Interviewer: This site mixes oily side chains with charged and polar ones, mostly on helices, so a binder has to cover the former without stranding the latter away from water. The target is RPC9, a subunit of DNA-directed RNA polymerase III from Candida glabrata, and the binder is a nanobody.

Target sequence: MKVLETRDAFLSDYEVLQHLSKMERQYHWDDESIAEMSTKKRHMHRKRPYNNPALQRITRDVIDYLKMNKYDVAQEEEEDVKKMSPLCNLNDDKFTELVMRLNQYELFQAEKLQIVNQLPVQMVHLYAIVEECDTRFTQEQIDALLQLVAEYV

Starting nanobody: QVQLQESGGGVVGPGGSLRLACAFSGRTDSIYIVAWFRQTPGEERDFVAAIFYQFNITSYGDFVEGRFTITRDNAKNTVNLQMNFLKPEDTADYYCAADDLYGYLGEFSYWGQGTQVTVSS

Predicted structure:
């Protein structure tokens, strides 16, 4: 069964992180000189008519949120170990490879999106993402899928 | 291609409450941040609140002081602004705005028509 939505072209968390990080670097790089550049980048470098530090703060907050490890919360003791999301280990080539390899499985688009966002390496986590996982896939396929994702963590 | 429609404005006494809504229609797949602004005649537009829609992460202007809450409703494609403990200085036209990732550092790409909030004794 597939879900039909008006917002069916969501960016993955990696893609959002990449876009916001690039914009933040450009903001710090040179506020004044970039305004004369390409048409697609011009509105990003224009003087901010509302000049709003709170808008900059929300961008930083989203970047920080996406970089945090959200799925090892029970292990967030007073140590700093494993605070980084596995999304931070990706680059454009690895992300593209991961998506192409996931396309080899009969997964719904929403399931693939959640897999690339959450990067499940444990069976319980994968079962929470994939509808009727043990009915749709053999144990061998499930193990292979977990191993596939583990390569990118 | 994206249209925004505000609702919920009106007249209220000091200390009262109002709930504004911003409904999206059209191609909404590129909207990642939604914000409320307000403006009084002859003054610059003030930032009220923003939500990064996908992650439900929020930010507020300093004058809000915990009185307003921005929330989303994914099922209705709306963003709401709950305004409590309203003061006369909150009287303004309130605008909803939305942007994609390419408009982060520039002007918001989409704006509503505004809804008037009047706080009077």
């Amino acid at each position: 069964m597939k879900v039909l939505e008006t917002r069916d072209a969501f960016l993955s968390d990696y893609e959002v992180l990449q876009h916001l990080s690039k914009m933040e670097r450009q903001y710090h790089w040179d506020d004044e000189s970039i305004a004369e550049m390409s048409t697609k980048k011009r509105h990003m470098h224009r003087k901010r008519p509302y000049n709003n530090p709170a808008l900059q703060r929300i961008t930083r907050d989203v970047i920080d949120y996406l970089k945090m490890n959200k799925y090892d919360v029970a292990q967030e003791e007073e140590e700093d170990v494993k605070k980084m999301s596995p999304l931070c280990n990706l680059n454009d080539d690895k992300f593209t490879e991961l998506v192409m390899r996931l396309n080899q499985y009969e997964l719904f688009q929403a399931e693939k999106l959640q897999i690339v966002n959450q990067l499940p390496v444990q069976m319980v986590h994968l079962y929470a993402i994939v509808e009727e996982c043990d009915t749709r896939f053999t144990q061998e396929q499930i193990d292979a899928l977990l191993q596939l994702v583990a390569e990118y963590v | 291609q994206v249209q925004l429609q505000e609702s919920g404005g009106g007249v209220v006494g000091p200390g009262g409450s109002l709930r504004l809504a911003c409904a999206f229609s059209g191609r909404t797949d590129s909207i990642y941040i939604v914000a409320w602004f307000r403006q009084t005649p002859g003054e610059e537009r003030d930032f009220v609140a923003a939500i990064f829609y996908q992650f439900n992460i929020t930010s507020y202007g300093d004058f809000v002081e915990g009185r307003f809450t921005i929330t989303r409703d994914n099922a209705k494609n709306t963003v709401n602004l709950q305004m409590n403990f309203l003061k006369p200085e909150d009287t303004a036209d309130y605008y909803c705005a939305a942007d994609d990732l390419y408009g982060y550092l520039g002007e918001f790409s989409y704006w509503g028509q505004g809804t008037q909030v009047t706080v009077s004794s």

Where does it sit?

Designer: The structures and outcomes here are all model predictions, untested by experiment. Numbering runs sequentially along each chain, without an antibody scheme. The binder's CDR2 lays F52, F55 and I57 against the target's helices, CDR3 reaches target H19, M23, Y27 and L55, and Y32 in CDR1 hydrogen-bonds to the backbone of target L11. Each variant is compared with the parent sequence, the best design so far.

Interviewer: What does F52Y/L101I do to the binder?

Designer: It ranks far lower. In the parent sequence, F52 nestles among target V16, L20, I58 and V62, while L101 in CDR3 rests on target H19. The variant has no reliable placement, and this pair alone cannot show which edit is responsible.

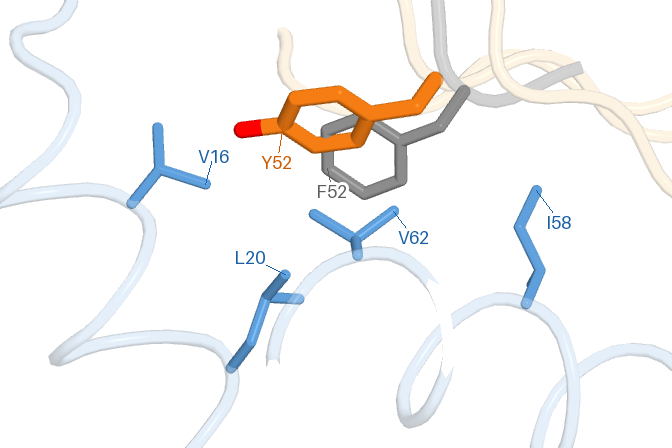
F52Y beside target V16, L20, I58 and V62, with the old side chain gray, the new one orange and target residues blue. Throughout, dashed lines are the polar contacts of just the one model drawn; the text counts only contacts that most of the models share.

Interviewer: And F52Y by itself?

Designer: That is also expected to hurt badly, and the model cannot settle on a pose. Tyrosine adds only a hydroxyl, but the four target side chains around it are pure hydrocarbon. The hydroxyl probably finds neither room nor a hydrogen-bond partner.

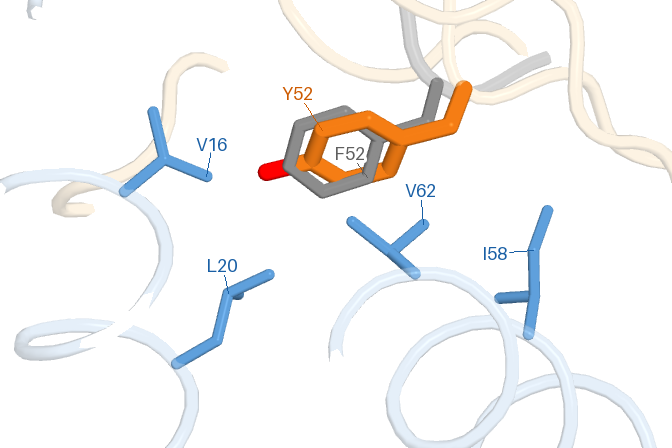
F52Y with target V16, L20, I58 and V62.

Interviewer: How does F55M/I57V fare in CDR2?

Designer: It is less likely to bind, by the model. V57 keeps the isoleucine's contacts with target D61, V62 and Y65. M55 still meets target V16, Y65 and L66, but loses the ring's contacts with D13 and V62. Thinner coverage is a plausible cause, though either edit could contribute.

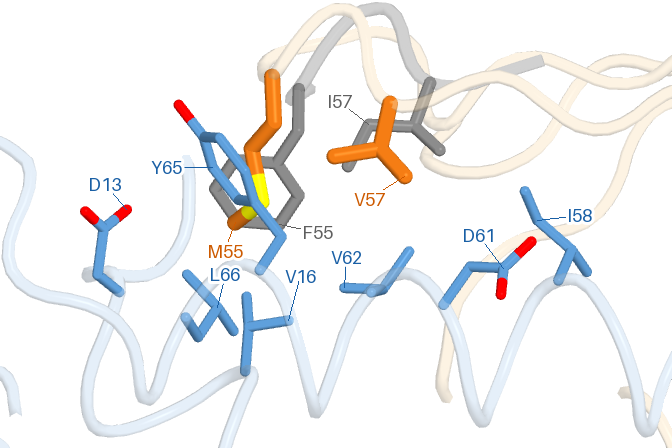
F55M/I57V among target D13, V16, D61, V62, Y65 and L66.

Interviewer: What about T28I/I57K?

Designer: The variant ranks much lower, with no dependable pose. T28 in CDR1 has no stable target contact to lose. Lysine at 57 might seem to suit target D61, but it also puts a charge where isoleucine covers V62 and Y65. I suspect that cost, though the edits are not separated.

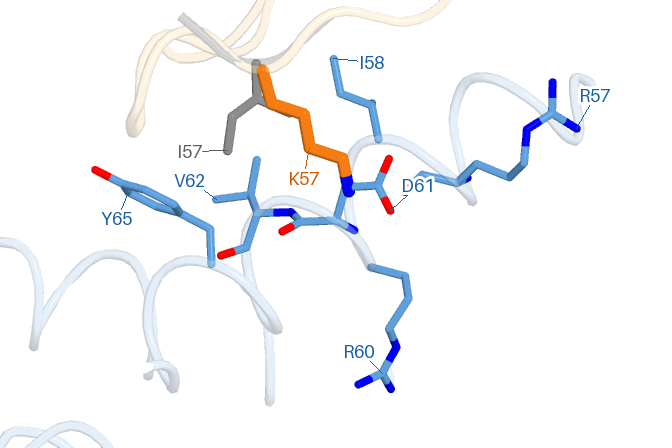
I57K, overlaid on the parent sequence's pose, near target D61, V62 and Y65.

Interviewer: Take D29S/F52L.

Designer: Binding is predicted to be far less likely. D29 in CDR1 only grazes target R7, whereas F52 occupies the hydrophobic patch. Leucine is oily too, but may not fill the space as a flat ring does. With two edits and no trustworthy pose, that remains an inference.

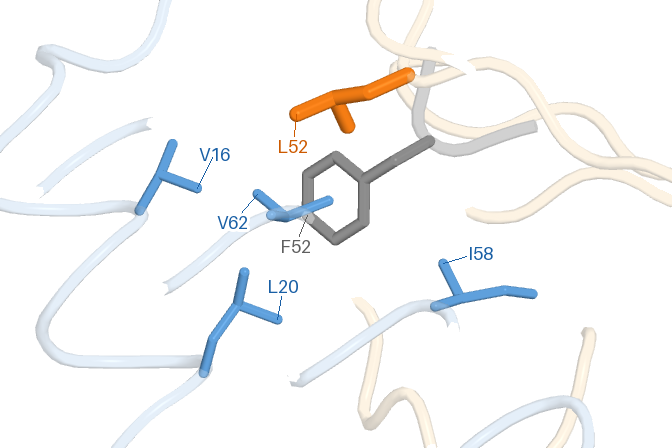
F52L with target V16, L20, I58 and V62.

Interviewer: What happens with I57W?

Designer: It is expected to hurt greatly. The model no longer places the binder with confidence. Isoleucine fits against target D61, V62 and Y65, and tryptophan's double ring is probably too bulky for that stretch of helix.

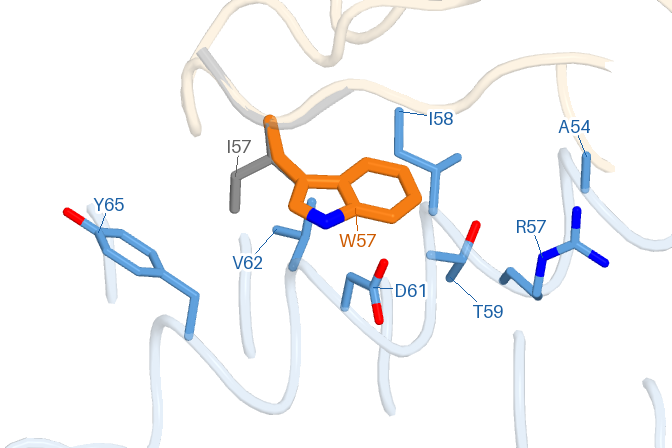
I57W, overlaid on the parent sequence's pose, near target D61, V62 and Y65.

Interviewer: And Y104T, in CDR3?

Designer: It ranks about level. The tyrosine lies on target M23, while the smaller threonine merely brushes Y27. That ring contact appears dispensable here, and the parent sequence stays.

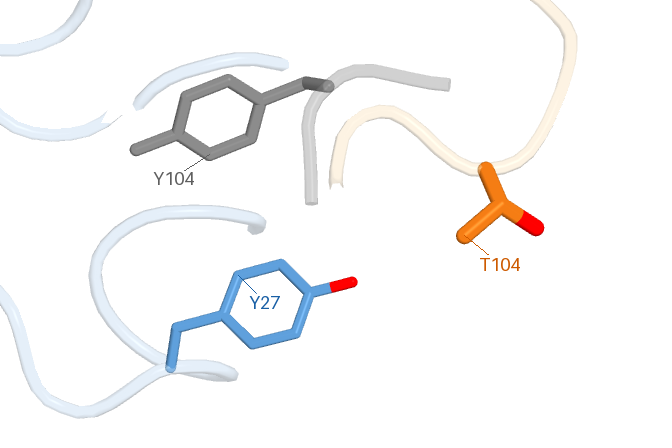
Y104T near target Y27, with the old binder overlaid on the new pose.

Interviewer: How about F55E?

Designer: By the model, it is much less likely to bind, and no convincing pose emerges. F55 spans target D13, V16, V62, Y65 and L66. Glutamate would put a negative charge beside D13 and among oily side chains, probably paying for both repulsion and lost hydration.

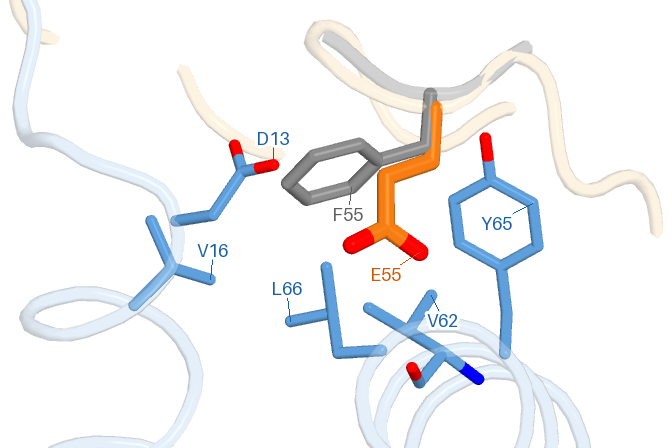
F55E, overlaid on the parent sequence's pose, among target D13, V16, V62, Y65 and L66.

Interviewer: What does L101Y do?

Designer: The ranking hardly moves. Tyrosine keeps target H19 and adds L11, and the pose shifts so that binder L105 also meets H19. Meanwhile, binder Y32 loses its packing and hydrogen bond with target L11, and binder F108 leaves target L55. Gains and losses seem to cancel, and the edit is not kept.

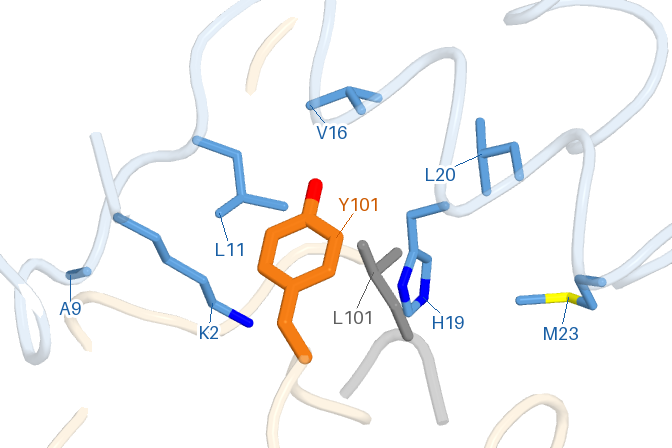
L101Y near target L11, V16, H19, L20 and M23.

Interviewer: And L101E/L105R?

Designer: That pair is expected to hurt severely, leaving no reliable pose. The two CDR3 leucines rest on target H19 and Y27 respectively. Charged replacements may cover those rings poorly, but I cannot apportion the loss.

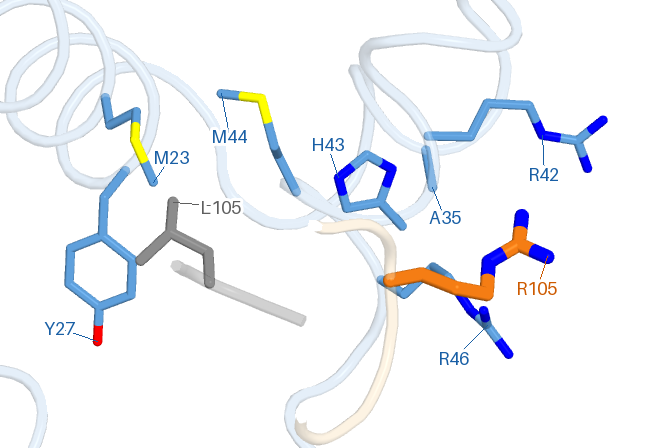
L105R, overlaid on the parent sequence's pose, near target M23, Y27, R42 and R46.

Interviewer: What comes of D29Q?

Designer: It ranks lower. Glutamine trades a faint contact with target R7 for packing against D8, and binder Y32 loses both its contacts with target L11. The new contact perhaps fails to repay that disturbance of CDR1.

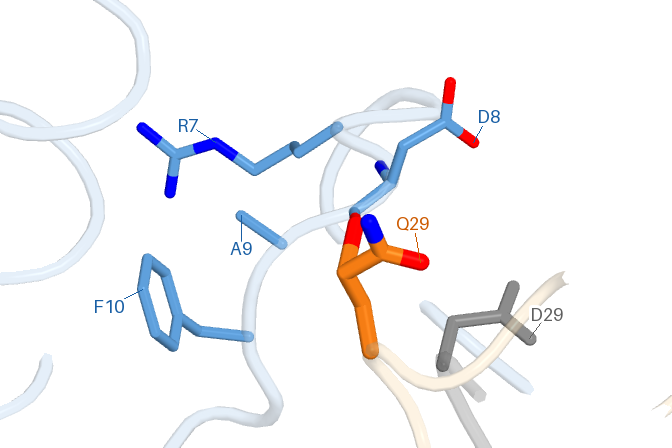
D29Q beside target R7, D8, A9 and F10.

Interviewer: What about G106D, in CDR3?

Designer: This edit is expected to help. Glycine scarcely reaches target Y50, whereas D106 packs against it and forms a backbone hydrogen bond with it. Since the bond involves backbone, the benefit may come from loop shape more than charge. This variant becomes the parent sequence.

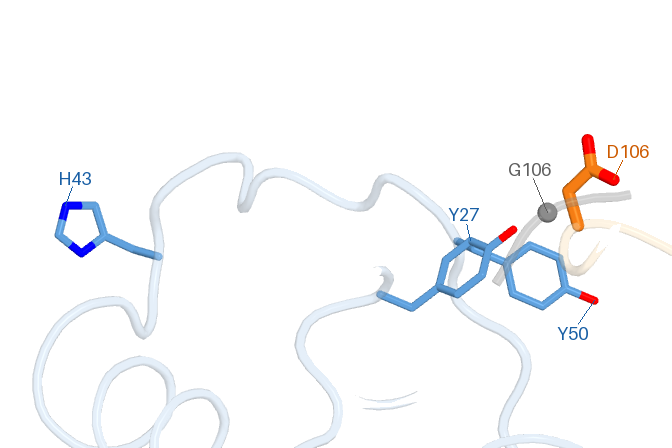
G106D near target Y27, H43 and Y50.

Interviewer: How does F55Y/Y102R compare with that?

Designer: It ranks higher. Y55 keeps the ring's contacts with target D13, V62, Y65 and L66, loses V16, and gains a hydrogen bond to D13. Position 102 in CDR3 has no lasting contact before or after, while binder Y104 picks up target Y27. A hydroxyl beside a carboxylate is an appealing explanation, but the gain belongs to the pair. Both edits join the parent sequence.

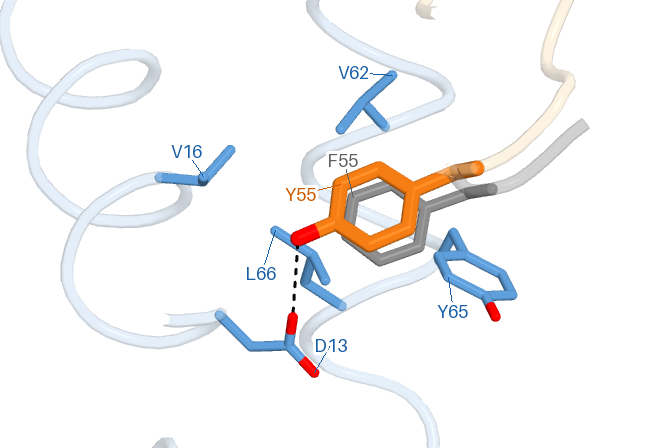
F55Y with target D13, V16, V62, Y65 and L66.

Interviewer: And D99V/R102Y?

Designer: The model makes it less likely to bind. Neither CDR3 position has a steady contact beforehand, and afterwards V99 only skims target L55. The pose shifts: binder Y55 regains target V16, but binder D29 leaves target F10, I57 leaves target D61, and Y32 loses its hydrogen bond to target L11. The effect looks indirect, and with D99V present it does not isolate the value of R102.

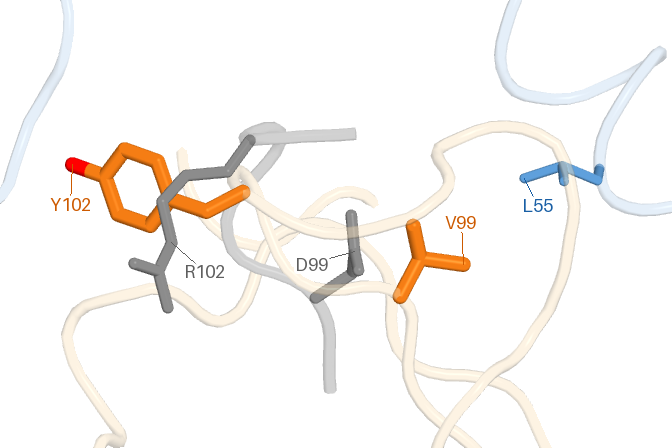
D99V/R102Y with target L55.

Interviewer: What does S30F/D106W do?

Designer: It is expected to make little difference. F30 in CDR1 gains a contact with target R7. D106 only lightly touches target Y27 and Y50 in the current parent sequence, whereas W106 packs against W29, L55 and I58 and hydrogen-bonds to T59. Binder L105 gains contacts with target L20 and Y27, but binder I33 loses target I58 and Y104 loses its packing on target Q26. The added contacts bring no clear advantage, so neither edit is kept.

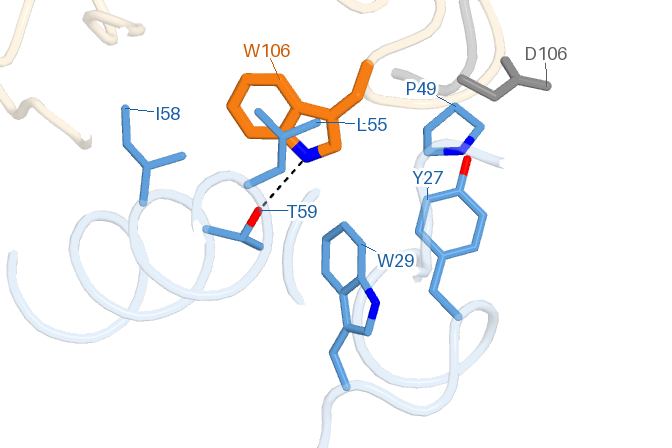
D106W near target W29, L55, I58 and T59, with the old binder overlaid on the new pose.

Interviewer: How about Q54V/Y55V, in CDR2?

Designer: It ranks far lower, without a credible pose. Q54 only grazes target L11 and D13, so suspicion falls on position 55. Valine can neither hydrogen-bond to D13 through its side chain nor span a ring's area, although Q54V may contribute too.

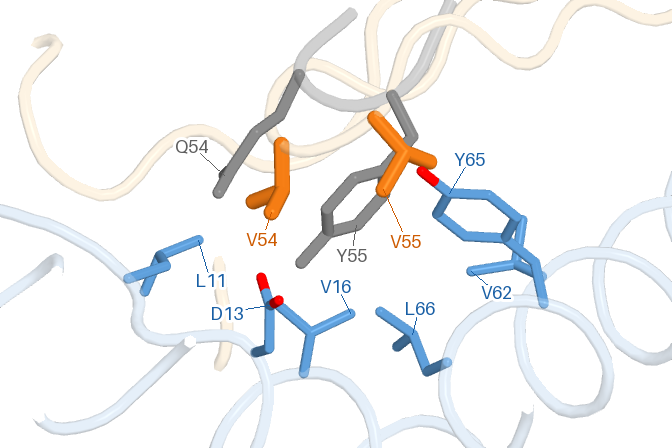
Q54V/Y55V near target L11, D13, V16, V62, Y65 and L66.

Interviewer: And F108Y?

Designer: It is expected to hurt. F108 in CDR3 packs against target L55, and tyrosine keeps only a glancing contact. A leucine side chain offers the hydroxyl no partner, which may displace the ring.

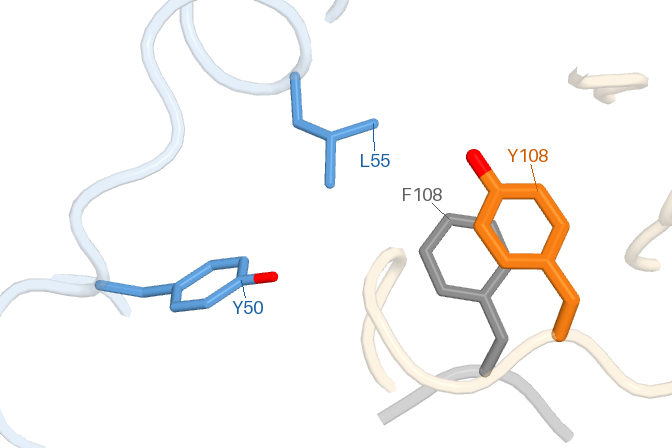
F108Y near target Y50 and L55.

Interviewer: What about Q54K?

Designer: The ranking is essentially unchanged. Lysine turns a marginal contact into a salt bridge with target D13, and binder L101 gains target V16. The bridge may only repay the cost of taking water from the two charges. The edit is not carried forward.

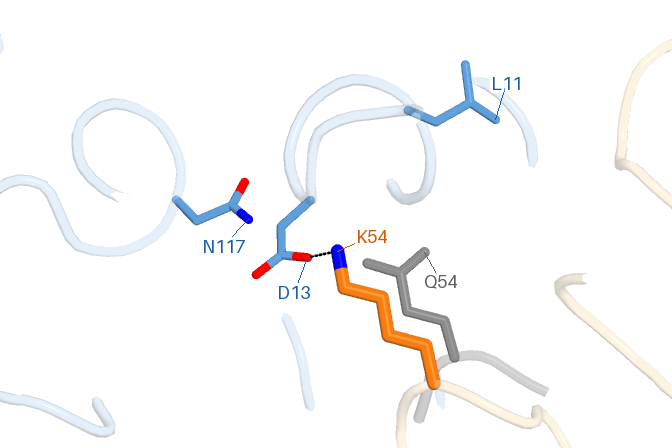
Q54K near target L11, D13 and N117.

Interviewer: Which design is best overall?

Designer: The one carrying F55Y/Y102R/G106D. It ranks far higher than the start, although its predicted interface is only moderately confident.

Its sequence: QVQLQESGGGVVGPGGSLRLACAFSGRTDSIYIVAWFRQTPGEERDFVAAIFYQYNITSYGDFVEGRFTITRDNAKNTVNLQMNFLKPEDTADYYCAADDLRGYLDEFSYWGQGTQVTVSS

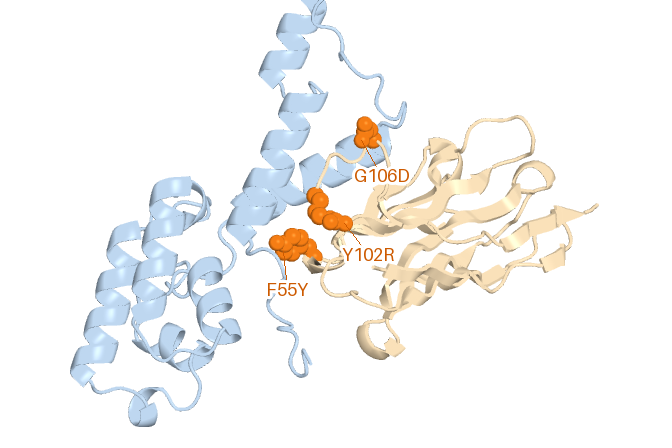
The final complex, with the target pale blue, the binder pale orange and side chains that differ from the start as orange spheres.

Interviewer: So what does this target want from a binder?

Designer: The predictions favor a close-fitting hydrophobic core in CDR2: phenylalanine at 52 against target V16, L20 and V62, isoleucine at 57 against D61, V62 and Y65, and an aromatic ring at 55, where tyrosine can hydrogen-bond to D13. In CDR3 they favor phenylalanine at 108 on target L55, and aspartate over glycine at 106, near target Y50. Around this core, the modelled interface includes binder Y32 on target L11, and framework contacts from F47 to target A54 and from D62 to target R57.

Positions 54, 101 and 104 each tolerate a substitution without gain. The predictions argue against hydroxyls at 52 or 108, a large ring at 57 and a negative charge at 55. They also suggest caution with smaller side chains in the core and with charges replacing hydrophobic contacts.